# Design review: a nanobody against Rpl35a

The target is Rpl35a from Apansporoblastina; the sequence shown may be one domain of it.

Target sequence: MSCELLEKTTIKGTFVSHRRGQRRLHPKQAILTIDNVYSKDSAEKYLKNAVLFTYTRPEGEVVRIQGRIMAVHGNKGAVRATFERNLNPKAMGQRVFIKLYKVEE

Starting nanobody, numbered sequentially along the chain: EVQLVESGGGVVQPGGSLRLSCVASRIISSLYIMAWYRQTPGNQRDWLATIFDNGKRNYADSVKGRFTVSRDNAKNTVYLQMNSLRPEDTALYYCRDQIYDYWGQGTLVTVSS

The predicted pose of the binder on its target:
Amino acid sequence: MSCELLEKTTIKGTFVSHRRGQRRLHPKQAILTIDNVYSKDSAEKYLKNAVLFTYTRPEGEVVRIQGRIMAVHGNKGAVRATFERNLNPKAMGQRVFIKLYKVEE
Amino acid sequence: EVQLVESGGGVVQPGGSLRLSCVASRIISSLYIMAWYRQTPGNQRDWLATIFDNGKRNYADSVKGRFTVSRDNAKNTVYLQMNSLRPEDTALYYCRDQIYDYWGQGTLVTVSS
């Protein structure tokens, strides 16, 4: 597969929840799973990758929210990502698209 | 090098029909979520229709029942069939790849009264 095709290819995942811990939440941080990624070591490969969240408005238009994977979450392949806008909790279970390129800062 | 190219626009009388095409040049994985929009001078682009890779289709209320979006994956092409055209459908029509946020250059549709 050429480098150009890799840049245009995405890996699918799922928005699972917002990060929770000590009640000091950063609501911009979302927990994502990545299809076919089940270990911390495998998830580390995706650190800093661009990620796209999409949702469908009630009228049917698809809206895009860009983000970036910031850290591994737990030992079972989940990651934490930040997005340009906070994801709606009602959108839990919806797909994300992980790009094969990294975004610095 | 990466392009979406719309075609099929033209001049048509009210009540007429046109079929627009959007060919995705060398974009193999980008037809996952494709959409059609239109724009009149001085206005924002209005969403018209979306088609997903699984064949699900969504339409704006203003075009529901008159417009049909479809796809031919072998040709990397998305279509917009427009029936019962009205003068208010006159606009520049764009296709958009929602995953990579690419837009075509647009194709002009004029419905003359």

The structures were predicted, and each verdict on binding was computed from how well the modelled interface scored; nothing here was measured.

## 1. Ile99Leu

The variant Ile99Leu was computed to be unfavorable, so the incumbent, here the starting design, kept Ile99. This CDR3 residue had packed against the target's Leu52 and Phe97, while its backbone hydrogen-bonded to the target's Arg64. With leucine, the model no longer placed the residue reliably. Leucine is equally greasy and the same size, so the difference probably lies in side-chain shape.

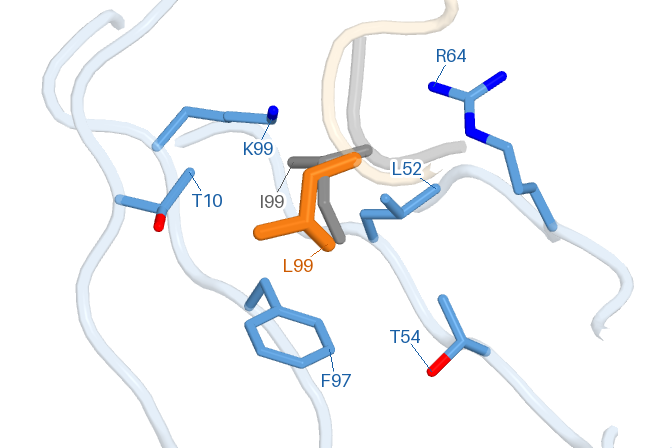
Ile99Leu near the target's Leu52, Arg64 and Phe97, with the old side chain in gray, the new one in orange and the target's residues in blue. Throughout, dashed lines are the polar contacts of just the one model drawn; only those that persist from model to model count as bonds in the text.

## 2. Tyr100Trp

Tyr100Trp, also in CDR3, was predicted to improve binding and became part of the incumbent. The tyrosine side chain had hydrogen-bonded to the backbone of the target's Lys8 and Thr9 and packed on Lys8 and Thr10. Tryptophan gave up those hydrogen bonds but lay against Glu7, Lys8, Thr9, Thr10 and Lys99 of the target. The binder's Ile99 backbone also gained a hydrogen bond to the target's Lys99. The larger aromatic surface may have more than repaid the lost polar contacts.

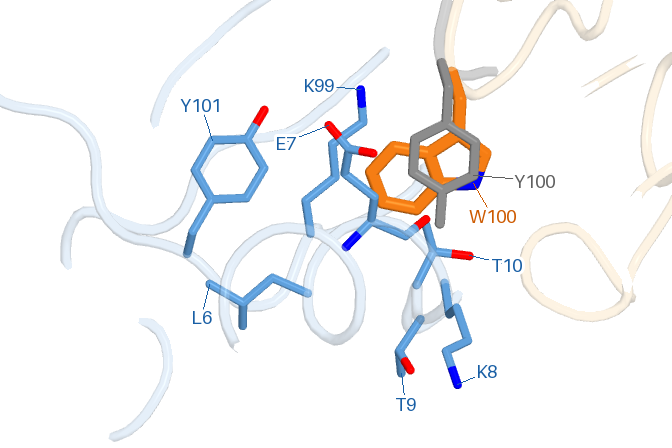
Tyr100Trp beside the target's Glu7, Lys8, Thr9, Thr10 and Lys99.

## 3. Ile27Arg + Arg96Lys

The pair Ile27Arg + Arg96Lys was predicted to be neutral, and neither substitution was carried forward. In CDR1, Ile27 had packed on the target's Lys8; Arg27 still did, but brought a second positive charge close to it. In CDR3, Arg96 had sat near the like-charged Arg64 of the target, and Lys96 made only slight contact there. Exchanging one positive residue for another left the charge mismatch at position 96 in place, which may be why little was gained. The separate effects cannot be told apart.

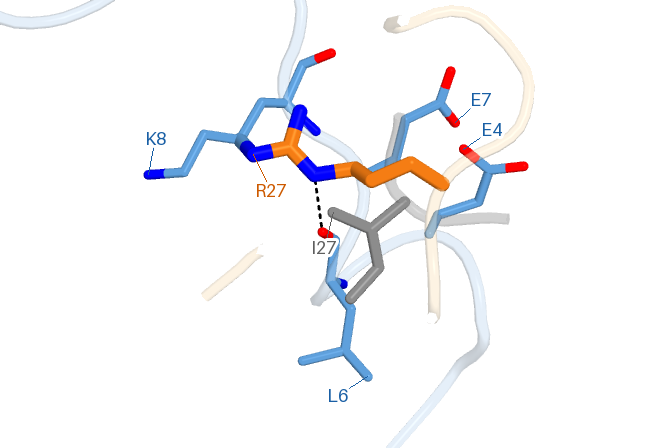
Ile27Arg near the target's Glu4, Leu6, Glu7 and Lys8.

## 4. Ile33Tyr + Asp101Lys

The model made Ile33Tyr + Asp101Lys far less likely to bind, and the incumbent stood. In CDR1, Ile33 had packed against the target's Thr54, Val62 and Phe97. In CDR3, Asp101 had formed a salt bridge with the target's Arg64. Neither replacement was placed with confidence. Lysine reverses the charge facing Arg64, a likely source of trouble, but the pair does not show how much of the loss belongs to each substitution.

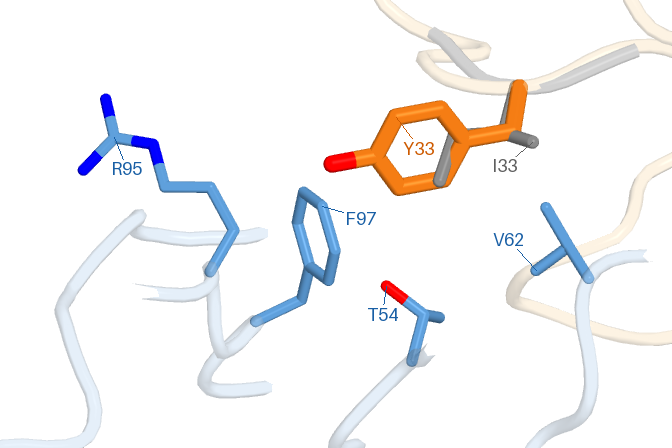
Ile33Tyr laid onto the earlier design's pose, near the target's Thr54, Val62, Arg95 and Phe97.

## 5. Ile33Val

Ile33Val, tried alone, was computed to be strongly unfavorable, and isoleucine stayed. The original side chain packed on the target's Thr54, Val62 and Phe97; the model gave no dependable position for valine. Valine is just as nonpolar but one carbon smaller, so it may fill this contact less completely.

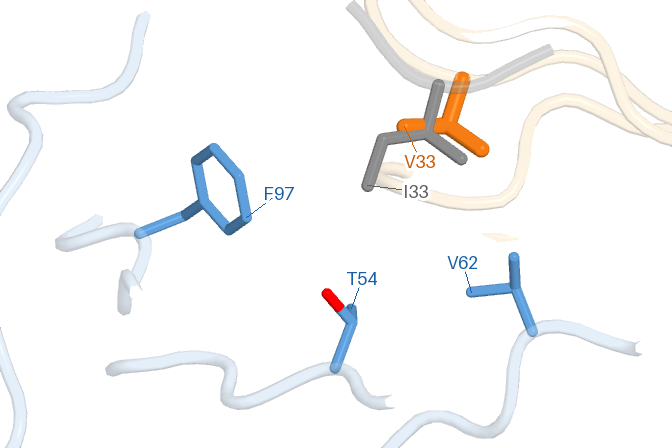
Ile33Val near the target's Thr54, Val62 and Phe97.

## 6. Tyr102Met

Tyr102Met was predicted to be neutral, and Tyr102 was retained. This residue near the end of CDR3 had no lasting contact with the target. Methionine did pack on the target's Lys8, yet the added contact brought no computed benefit. The contacts alone do not explain why.

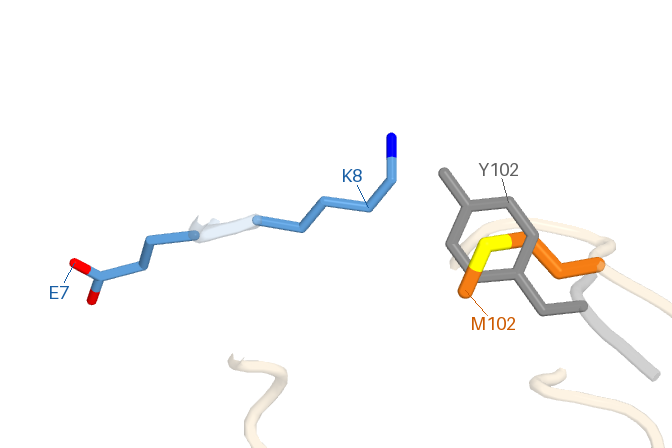
Tyr102Met near the target's Glu7 and Lys8.

## 7. Arg96Tyr + Gln98His

Together, Arg96Tyr + Gln98His were predicted to be beneficial, and both entered the incumbent. Arg96 had placed its positive charge near the target's Arg64; Tyr96 packed on that arginine instead. The Gln98 side chain had hydrogen-bonded to the backbone of the target's Val62. His98 packed on Val62, while the backbone at position 98 kept its hydrogen bond to Arg64. In CDR1, Ser29 gained hydrogen bonds to the target's Lys8 and Thr9. Removing a like-charge clash is a plausible contributor, but this variant cannot divide the credit between the two substitutions.

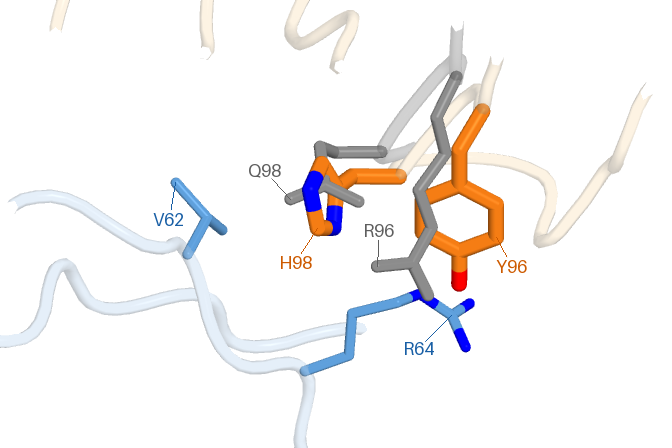
Arg96Tyr and Gln98His near the target's Val62 and Arg64.

## 8. Tyr96Arg + Trp100Phe

By the model, Tyr96Arg + Trp100Phe was less likely to bind, so Tyr96 and Trp100 remained. Arg96 again faced the target's like-charged Arg64. Phe100 kept packing on the target's Lys8, Thr10 and Lys99 and reached Glu7, but lost Thr9. His98 newly packed on Arg64, while Ile27 and Ser29 each lost a hydrogen bond to the target, with Lys8 and Thr9 respectively. The returning charge repulsion probably hurt; the share due to phenylalanine is unresolved.

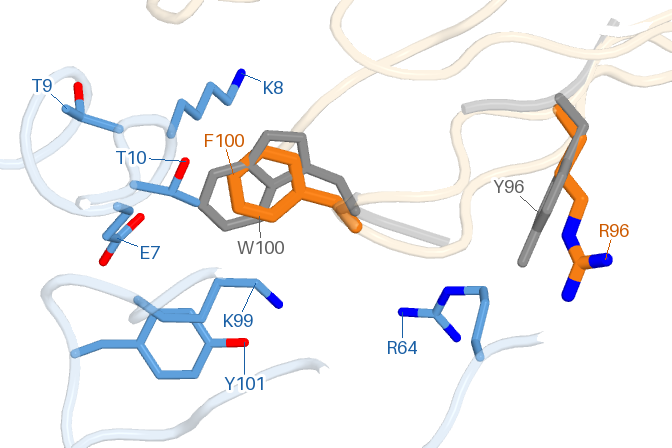
Tyr96Arg and Trp100Phe near the target's Glu7, Lys8, Thr9, Thr10, Arg64, Lys99 and Tyr101.

## 9. Trp100Thr + Asp101Tyr

Trp100Thr + Asp101Tyr was predicted to impair binding severely, and neither was adopted. Trp100 had covered the target's Lys8, Thr9, Thr10 and Lys99, next to the salt bridge between Asp101 and the target's Arg64. Neither new side chain settled into a trustworthy position. Threonine offers far less surface than tryptophan, and tyrosine lacks aspartate's negative charge; either loss could have contributed.

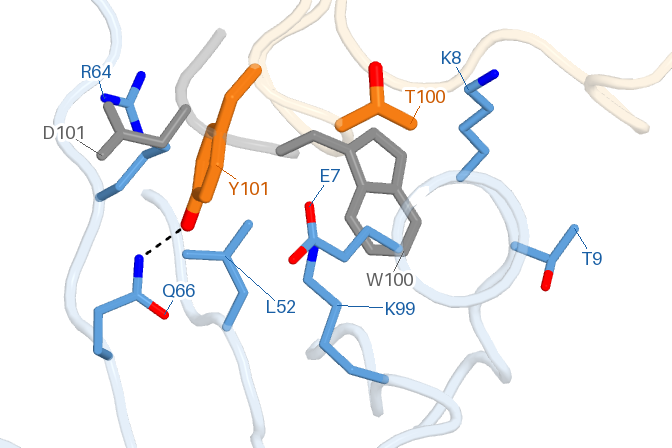
Trp100Thr and Asp101Tyr near the target's Glu7, Lys8, Thr9, Leu52, Arg64, Gln66 and Lys99.

## 10. Ile33Tyr + Tyr59Phe

A large loss was computed for Ile33Tyr + Tyr59Phe, an unfavorable pair that left the incumbent unchanged. Tyr33 still packed on the target's Thr54 and Phe97 but no longer on Val62. In CDR2, residue 59 only grazed the target's Glu59 before and after. Elsewhere, Ser29 lost hydrogen bonds to Lys8 and Thr9, and Tyr96 no longer packed on Arg64. The bulkier tyrosine at 33 may have disturbed the fit, though Tyr59Phe was not tested separately.

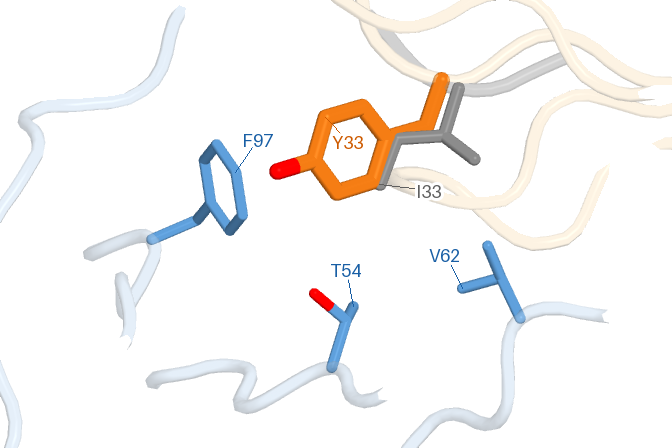
Ile33Tyr near the target's Thr54, Val62 and Phe97.

## 11. Ile28Arg

Ile28Arg was predicted to be deleterious, and Ile28 was kept. This CDR1 side chain had touched the target's Lys8 only lightly; arginine made equally light contact with Leu6 and Lys8. Nearby, the Ile27 backbone lost its hydrogen bond to Lys8, as did both the backbone and side chain of Ser29. Adding positive charge beside a lysine plausibly unsettled this stretch.

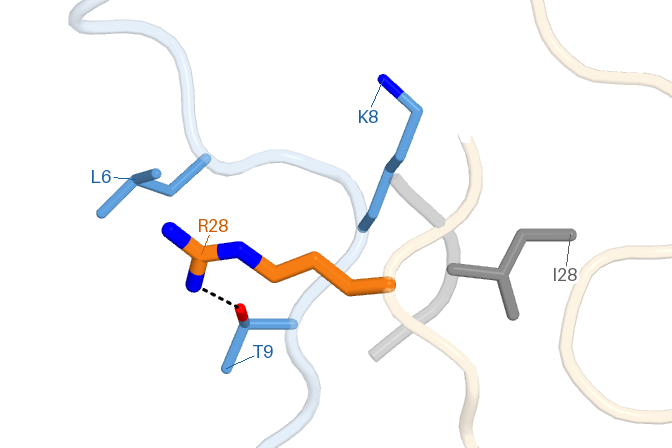
Ile28Arg near the target's Leu6, Lys8 and Thr9.

## 12. Ser29Leu + Asp101Gln

Ser29Leu + Asp101Gln was, by the model, much less likely to bind, and both original residues stayed. Ser29 had packed on the target's Glu7 and hydrogen-bonded to Lys8 and Thr9, while Asp101 held its salt bridge with Arg64. No firm placement emerged for either replacement. Leucine's side chain cannot hydrogen-bond, and glutamine is uncharged, so both changes removed useful chemistry; their individual costs remain unknown.

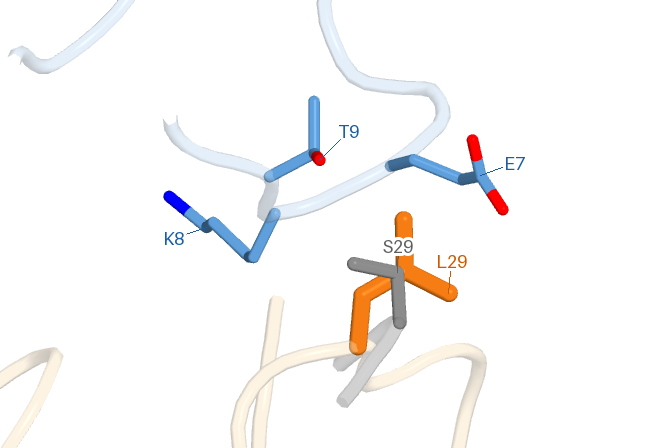
Ser29Leu laid onto the earlier design's pose, near the target's Glu7, Lys8 and Thr9.

## 13. Ile33Leu + Ile99Leu

Ile33Leu + Ile99Leu was predicted to be highly deleterious, and both isoleucines were retained. Leu33 kept the target's Thr54 and Val62 but lost Phe97. Leu99 packed on Thr10 and Phe97, yet its backbone lost the hydrogen bonds to Arg64 and Lys99. Hydrogen bonds from Ile27 and Ser29 to Lys8 disappeared as well. Similar greasiness evidently did not preserve the modelled fit, perhaps because leucine branches differently.

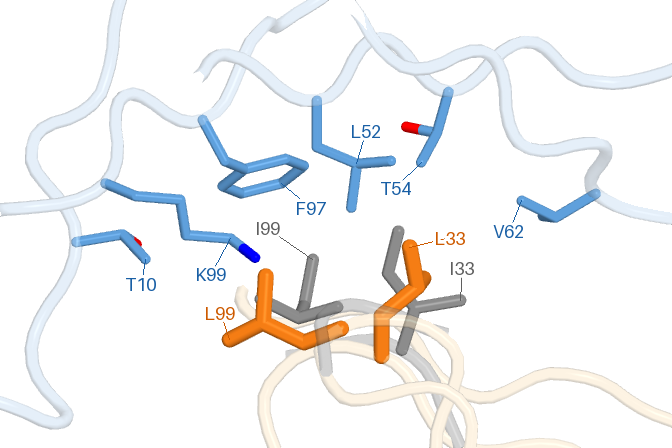
Ile33Leu and Ile99Leu near the target's Thr10, Leu52, Thr54, Val62, Phe97 and Lys99.

## 14. Tyr96Arg + Ile99Leu

Tyr96Arg + Ile99Leu was computed to be unfavorable, so the incumbent held. Arg96 replaced packing on the target's Arg64 with a like-charge approach. Leu99 kept all of isoleucine's listed contacts: packing on Phe97 and backbone hydrogen bonds to Arg64 and Lys99. His98 gained packing on Arg64, while Ser29 lost its hydrogen bond to Thr9. Charge repulsion is the likelier visible cause, but a cost from leucine cannot be excluded.

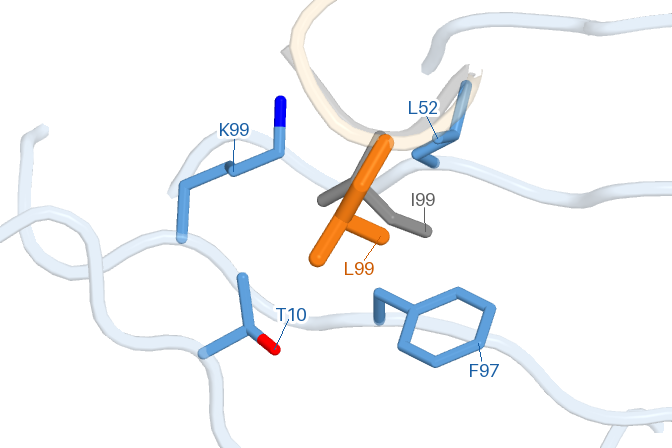
Ile99Leu near the target's Thr10, Leu52, Phe97 and Lys99.

## 15. Ile99Ala

Ile99Ala alone was predicted to impair binding greatly, and Ile99 stayed. The isoleucine had packed on the target's Phe97, with its backbone hydrogen-bonded to Arg64 and Lys99. Alanine had no confidently modelled position. Its much smaller side chain probably leaves too little nonpolar surface for Phe97.

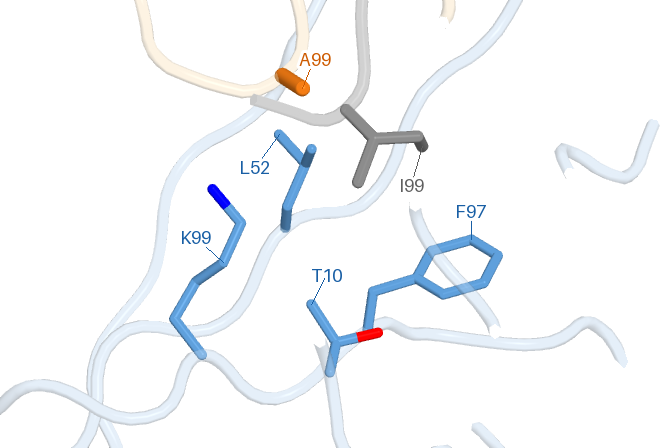
Ile99Ala near the target's Thr10, Leu52, Phe97 and Lys99.

## 16. Tyr96Asn + Asp101Tyr

The model judged Tyr96Asn + Asp101Tyr far less likely to bind, and neither was carried forward. Tyr96 had packed on the target's Arg64, the same residue that Asp101 engaged through a salt bridge. Both replacements lacked a reliable pose. Losing the negative charge opposite Arg64 may have mattered, but the pair does not isolate it from the loss of Tyr96.

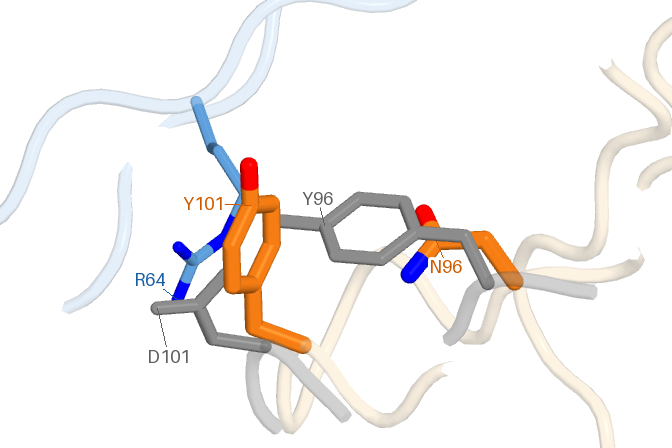
Tyr96Asn and Asp101Tyr near the target's Arg64.

## 17. Tyr96Ala

Tyr96Ala was predicted to be deleterious, and Tyr96 remained. Alanine made no stable contact with the target, whereas tyrosine had packed on Arg64. His98 took up packing on Arg64, but Ser29 lost hydrogen bonds to Lys8 and Thr9. Removing the aromatic surface, even without adding a like charge, therefore appears costly.

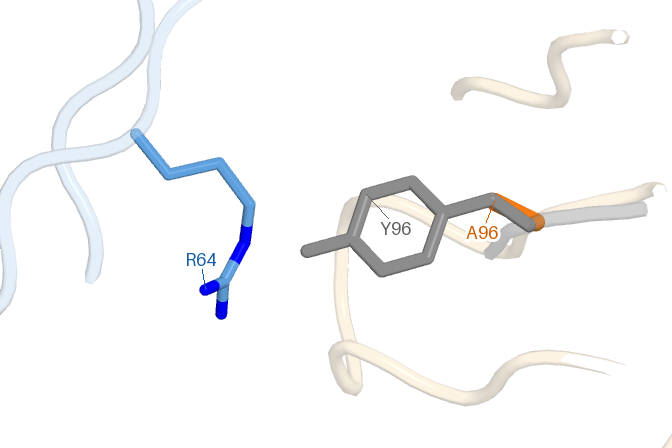
Tyr96Ala near the target's Arg64.

## The resulting design

The best design carries Tyr100Trp, Arg96Tyr and Gln98His. It was predicted to bind far better than the start, with moderate confidence in its modelled interface.

Final nanobody: EVQLVESGGGVVQPGGSLRLSCVASRIISSLYIMAWYRQTPGNQRDWLATIFDNGKRNYADSVKGRFTVSRDNAKNTVYLQMNSLRPEDTALYYCYDHIWDYWGQGTLVTVSS

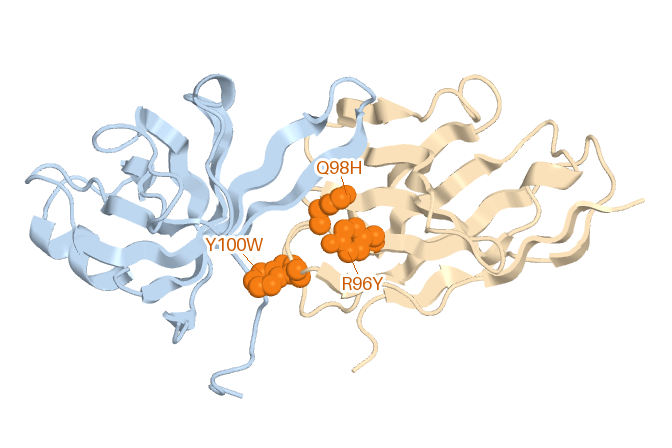
The whole final complex, with the target in pale blue, the binder in pale orange and the side chains that differ from the start as orange spheres.

## What this target wants from a binder

The predictions favor isoleucine at positions 33 and 99, where the binder meets a nonpolar patch around the target's Val62 and Phe97. At 33, valine alone was strongly unfavorable, and pairs containing tyrosine or leucine also fared badly. At 99, both leucine and alanine were unfavorable alone. Matching greasiness is not enough here; size and shape seem to matter.

Position 100 favors a broad aromatic side chain over the target's Lys8, Thr9, Thr10 and Lys99. Tryptophan beat tyrosine directly; phenylalanine and threonine appeared only in losing pairs.

Around the target's Arg64, the predictions favor tyrosine at 96 and support keeping aspartate at 101. Alanine at 96 was worse on its own, and arginine there was worse in both pairs that restored it. Every replacement of Asp101 came with another substitution, so its importance is likely but not isolated. His98 is compatible with the best design, though its own contribution is unknown.

In CDR1, the hydrogen bonds of Ser29 to the target's Lys8 and Thr9 look worth preserving, though Ser29 was never changed alone. Extra positive charge near Lys8 is best avoided: it was unfavorable at 28 and, in a pair, brought no gain at 27. Position 102 appears more tolerant, since methionine was neutral there.